# Refining a minibinder against ArfA

The target is the OmpA-like domain of peptidoglycan-binding protein ArfA from Mycobacterium tuberculosis.

Target sequence: QSAINAVTGGPIAFGNDGASLIPADYEILNRVADKLKACPDARVTINGYTDNTGSEGINIPLSAQRAKIVADYLVARGVAGDHIATVGLGSVNPIASNATPEGRAKNRRVEIVVN

Starting binder sequence: MSFADKFIAYIDEHLKDDGPLVFSYDKNSSIFREFAEKLKERFELVKEFTDDNGTTWLYFRKRR

Predicted starting complex, target first:
């Protein structure tokens, strides 16, 4: 059991057309990085997702790119790179309705899973 | 349960049957290399390469 599983601060949001972090993401990621550095044995997988627009051939690579952007930021903040893996999962596992713009915005995200 | 086993269980819970997915990890990580090997047992590897920054990328799809 990892004491860190509950401490990710929520999903990391992304805009419609890219893999760029938005301003709110930086506060979350800075806190995550600080907590990961305080637990040097922690390992994380970073799971990237899209909304349901676009093809699987576009969404899978995009989700992987989103996860990698988050991973690179954490490394830049001092998290050990060999403790991080990324997974691009595309449009599976929506957390909100893909029928609305607001739901799609919630689905365009990265989730950090600590082991 | 090993870290790799927990990872596979997570993937099974969240992924549609048999992929597709993309996985990446630092080439020097023996732990995540084990994850990669378990993924190769579960999914069909389409492409594998290590980029200039030392990140290994694996592209998977459903087995045929």
């Amino acid at each position: 059991q990892s004491a860190i599983n509950a401490v990710t601060g929520g999903p990391i949001a992304f805009g419609n057309d890219g893999a760029s972090l938005i301003p709110a993401d930086y506060e979350i990621l800075n806190r995550v990085a600080d907590k990961l550095k305080a637990c040097p044995d922690a390992r994380v997988t970073i799971n990237g997702y899209t909304d349901n627009t676009g093809s699987e051939g576009i969404n899978i690579p995009l989700s992987a790119q989103r996860a990698k952007i988050v991973a690179d930021y954490l490394v830049a903040r001092g998290v050990a790179g060999d403790h991080i893996a990324t997974v691009g999962l595309g449009s599976v596992n929506p957390i909100a309705s893909n029928a609305t713009p607001e739901g799609r915005a919630k689905n365009r995200r990265v989730e950090i899973v600590v082991n | 349960m090993s870290f790799a086993d927990k990872f596979i269980a997570y993937i099974d819970e969240h992924l549609k049957d048999d992929g597709p997915l993309v996985f990446s990890y630092d080439k020097n990580s023996s732990i995540f290399r084990e994850f990669a090997e378990k993924l190769k047992e579960r999914f069909e590897l389409v492409k594998e390469f290590t980029d200039d920054n030392g990140t290994t990328w694996l592209y998977f799809r459903k087995r045929r």

All structures and outcomes here are computed predictions, and none has been confirmed by experiment.

## 1. Y10F, R42H and T56V

The first candidate combines Y10F, R42H and T56V, and is predicted to bind about as tightly as the starting binder. Without its hydroxyl, position 10 in the binder's first helix loses a hydrogen bond to target N47 and rests against target N93. Binder positions 42 and 56 make no lasting target contact before or after. The starting binder remains the parent sequence.

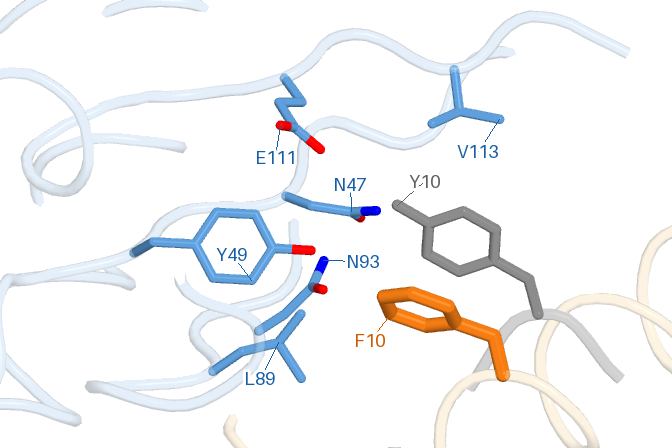
Y10F near target N47 and N93, with the old side chain gray, the new one orange and target residues blue. Only one of the repeated predictions is pictured each time, with dashes for its possible hydrogen bonds; the text counts only contacts that most of the models share.

## 2. V22I

V22I, in the binder's first strand, leaves predicted binding essentially unchanged. Isoleucine keeps valine's backbone hydrogen bond with target G88 and its contacts with target I60 and A64, and also reaches target P61. Losses elsewhere may offset this, and the substitution is not kept.

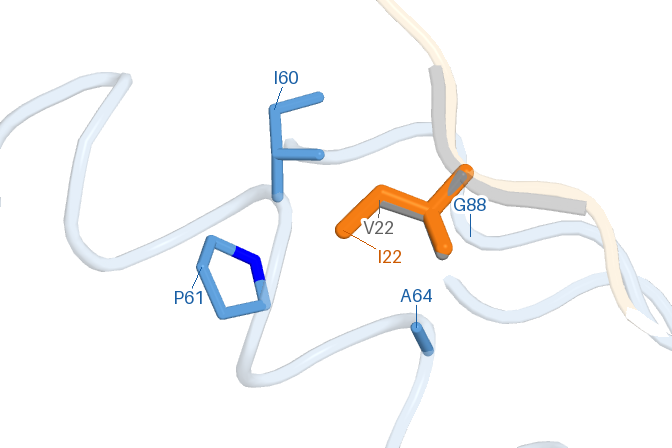
V22I beside target I60, P61, A64 and G88.

## 3. S29R

With the loop substitution S29R, the candidate is predicted to bind more weakly. Serine sits against target D82 and hydrogen-bonds to its backbone, whereas arginine only grazes it. A short polar side chain apparently fits better than a long one, even with complementary charge. Serine stays.

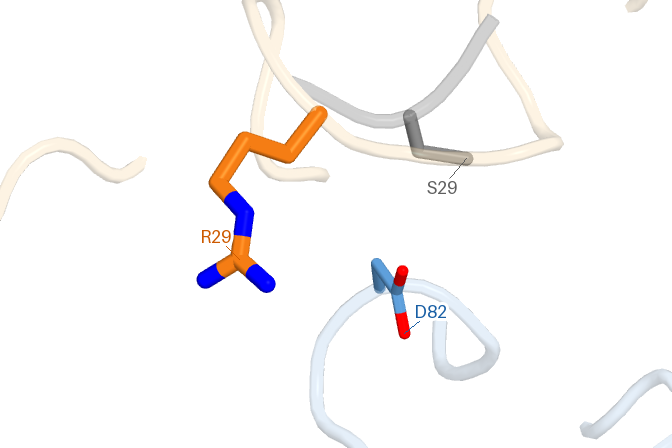
S29R next to target D82.

## 4. P20W

P20W, in the first strand, gives a candidate predicted to bind more tightly. Proline touches target E56 and I60; tryptophan touches both, extends to target P61 and adds a hydrogen bond to target E56. Its reach and polar ring nitrogen probably suit this partly hydrophobic, partly charged target helix. This candidate becomes the parent sequence.

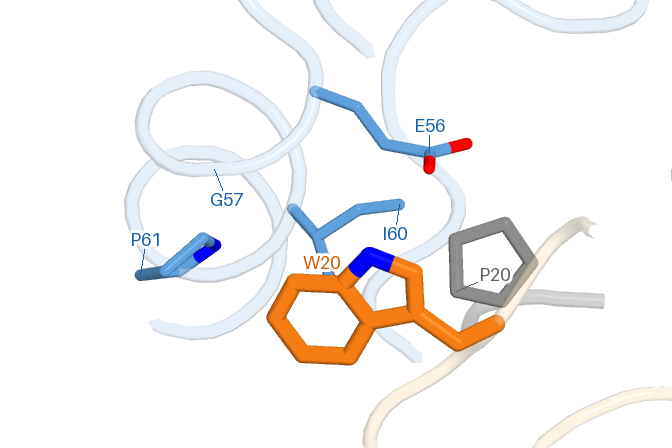
P20W alongside target E56, I60 and P61.

## 5. K6E

Predicted binding holds steady with K6E in the first helix. Lysine only brushes target I4 and N5, while glutamate hydrogen-bonds to the latter. A new hydrogen bond need not help, perhaps because it replaces bonds to water. The parent sequence stands.

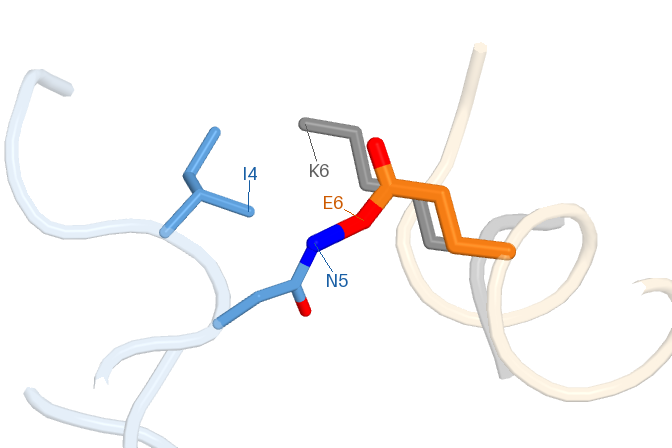
K6E near target I4 and N5.

## 6. S24Y

The candidate carrying S24Y is predicted to bind far more weakly. In the parent sequence, this first-strand serine pairs its backbone with target T86 and makes a further hydrogen bond to that residue. With tyrosine, the binder cannot be placed reliably, so its contacts are unknown. The bulky ring may leave no room for strand pairing, and it is discarded.

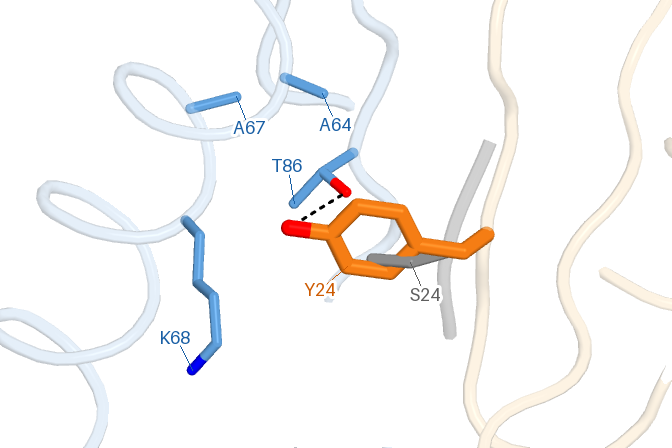
S24Y among target A64, K68 and T86.

## 7. F3I

F3I, in the first helix, makes no clear difference to predicted binding. Phenylalanine lies against target R43, T45 and N115, and isoleucine retains target R43 and N115. A smaller hydrophobic group seems adequate here, but it is not adopted.

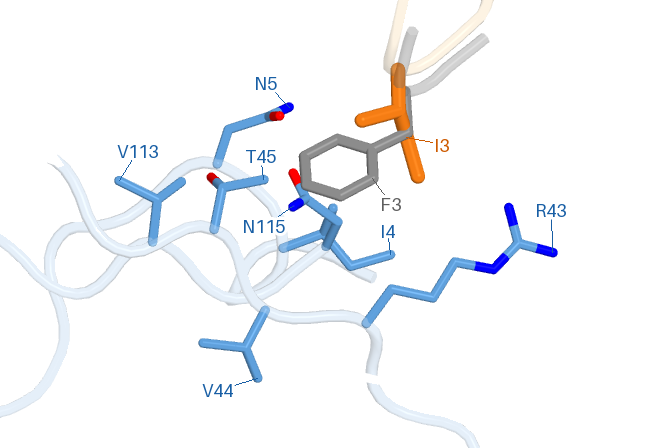
F3I near target R43, T45 and N115.

## 8. F23H

With F23H in the first strand, the candidate is predicted to bind much like the parent sequence. Phenylalanine covers target A85 and V87, whereas histidine hydrogen-bonds to the backbone of target T86. New contacts between the binder's first helix and the target's N-terminus may help offset the lost hydrophobic contact. Phenylalanine stays.

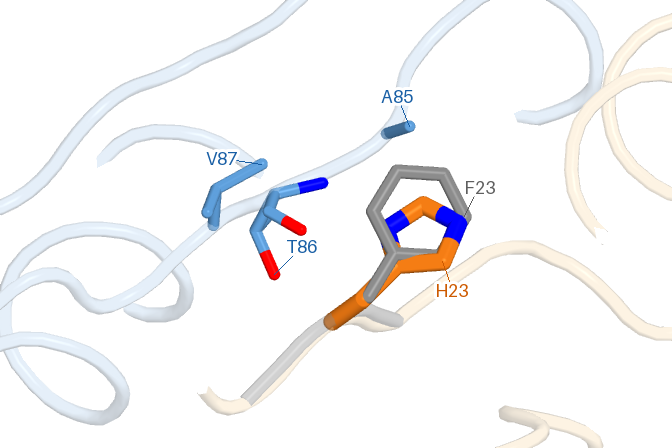
F23H beside target A85, T86 and V87.

## 9. L15I

The loop substitution L15I is neutral for predicted binding. Isoleucine settles against target V92, which leucine only skims, but binder L21 loses contact with target L89. Such small shifts may cancel, and the parent sequence is retained.

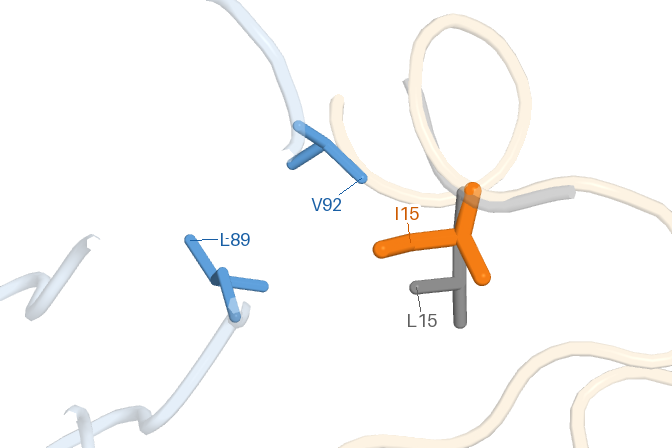
L15I near target L89 and V92.

## 10. T55Y

T55Y, in the third strand, neither tightens nor weakens predicted binding appreciably. Tyrosine still leans on target K68 but lacks threonine's hydrogen bond to it. That bond also disappears in several other neutral candidates, suggesting it contributes little. The substitution is set aside.

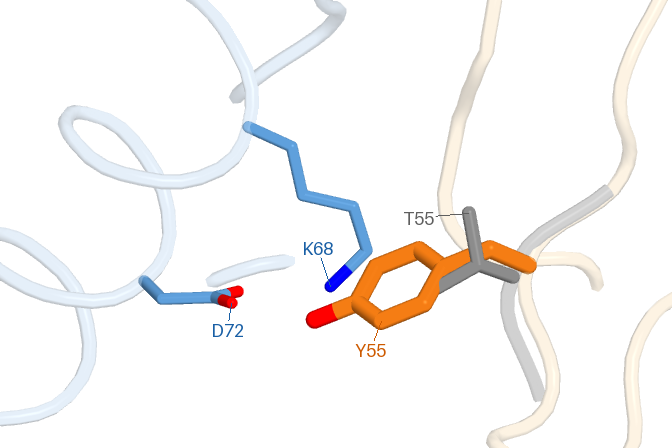
T55Y next to target K68 and D72.

## 11. H14S, V22I and N53R

Together, H14S, V22I and N53R yield a candidate predicted to bind more tightly. In the first helix, serine keeps histidine's contact with target V92 and hydrogen-bonds to target N93, which histidine simply touches. Isoleucine again reaches target P61. At binder loop position 53, where asparagine has no lasting partner, arginine forms a salt bridge with target D72, though it also approaches the positive target K68.

V22I alone is neutral in an earlier parent sequence, so the new polar contacts are plausible contributors, but no substitution can be credited individually. All three enter the parent sequence.

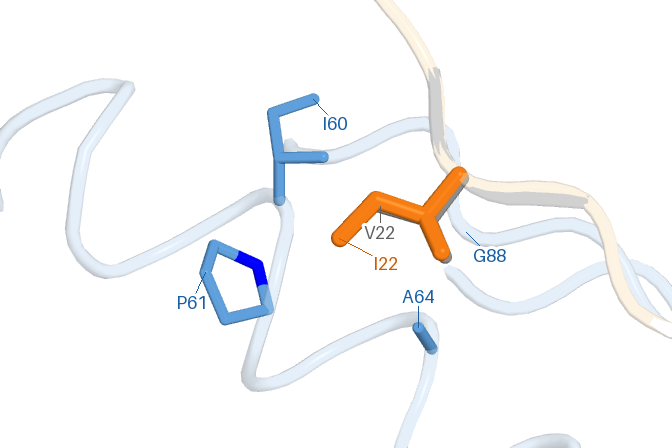
V22I with target I60, P61, A64 and G88.

## 12. W20R

Predicted binding is about the same with W20R. Arginine gives up tryptophan's contacts with target I60 and P61, but forms a salt bridge and a backbone hydrogen bond with target E56. Charge pairing appears able to stand in for hydrophobic coverage here. Tryptophan is retained.

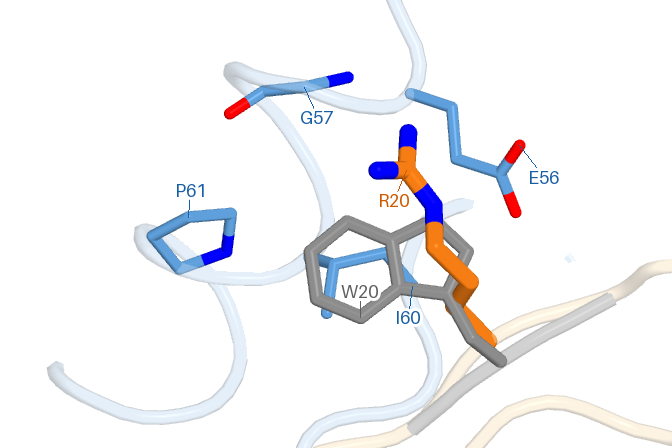
W20R alongside target E56, I60 and P61.

## 13. K6R, W20R and L21F

Combining K6R, W20R and L21F produces no clear shift in predicted binding. Binder position 6, without a steady partner in the parent sequence, gains a hydrogen bond to target N115. In the first strand, R20 now only grazes target E56 and I60, and F21 loosens leucine's contacts with target V87 and L89. These contacts do not readily explain the even result. None of the substitutions is kept.

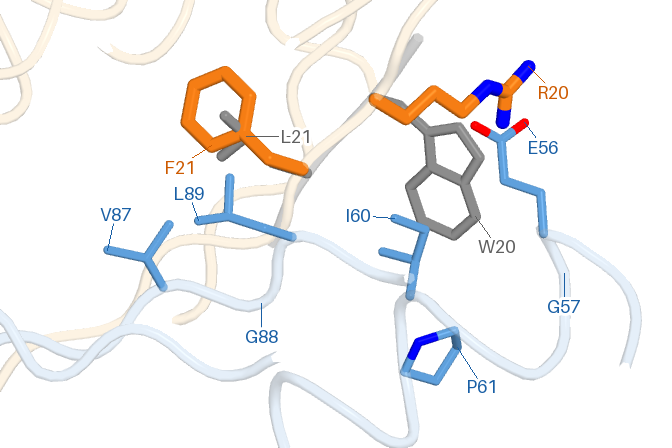
L21F and W20R near target E56, I60, V87 and L89.

## 14. F23H

Made in the current parent sequence, F23H gives a candidate predicted to bind more weakly. Histidine again hydrogen-bonds to the backbone of target T86 and loses contact with target A85. Binder F3 also leaves target R43 and T45, as in candidate 8, but this time binder D18 comes near the like-charged target E56. The cost may therefore depend on how the rest of the interface adjusts. Phenylalanine stays.

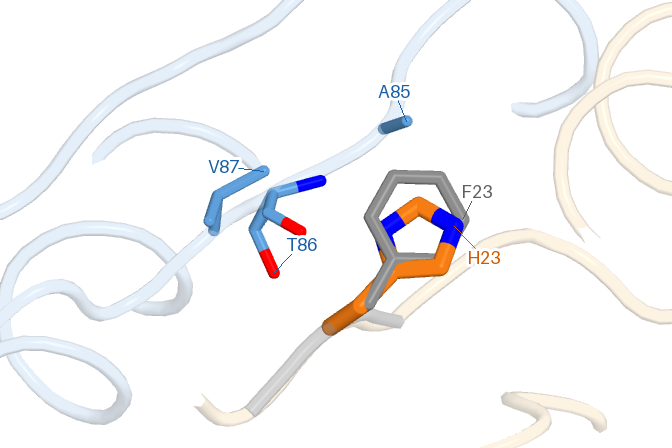
F23H with target A85, T86 and V87.

## 15. I31F

With I31F in the second helix, the candidate is predicted to bind slightly more tightly. Phenylalanine keeps isoleucine's contact with target R43 but loses target H83. Elsewhere, binder F3 gains target V113 and V114, and binder F23 regains target V87. The small gain could reflect these shifts or the favorable pairing of an aromatic ring with arginine. I31F is kept.

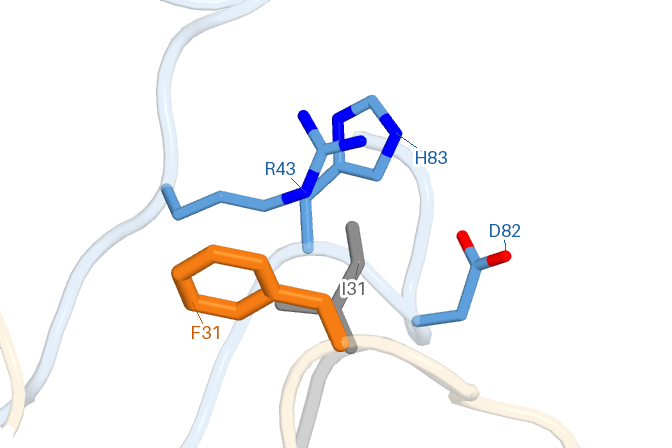
I31F beside target R43, D82 and H83.

## The resulting design

The best design is candidate 15, which carries H14S, P20W, V22I, I31F and N53R. It is predicted to bind far more tightly than the starting binder, and its interface is modelled with confidence.

Final sequence: MSFADKFIAYIDESLKDDGWLIFSYDKNSSFFREFAEKLKERFELVKEFTDDRGTTWLYFRKRR

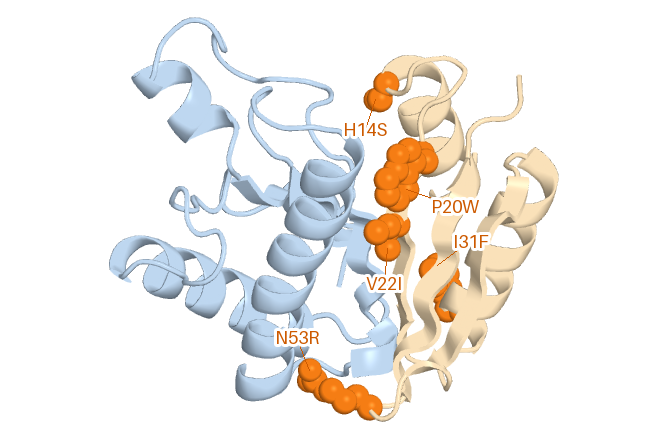
The whole final complex, with the target pale blue, the binder pale orange and side chains that differ from the start as orange spheres.

## What this target wants from a binder

The predictions favor a binder strand that pairs with target G88 and T86 through binder positions 22 and 24. Along that strand, they favor a small serine at 24, phenylalanine at 23 over target A85 and V87, and a branched hydrophobic residue at 22. Binder position 20 suits a long side chain that engages target E56, with tryptophan and arginine faring similarly.

Around this strand, the favored binder has hydrophobic residues at 3, 31 and 32 near target R43, with a slight preference for phenylalanine over isoleucine at 31, and serine at 29 against target D82. Serine at binder position 14, facing target N93, and arginine at 53, facing target D72, are supported only as a set with binder I22.

The predictions argue most strongly against tyrosine at binder position 24, and also against arginine at 29, suggesting that both closely fitted serines should stay small. Histidine at binder position 23 is best avoided too, since its predicted effect is neutral or harmful depending on the surrounding sequence.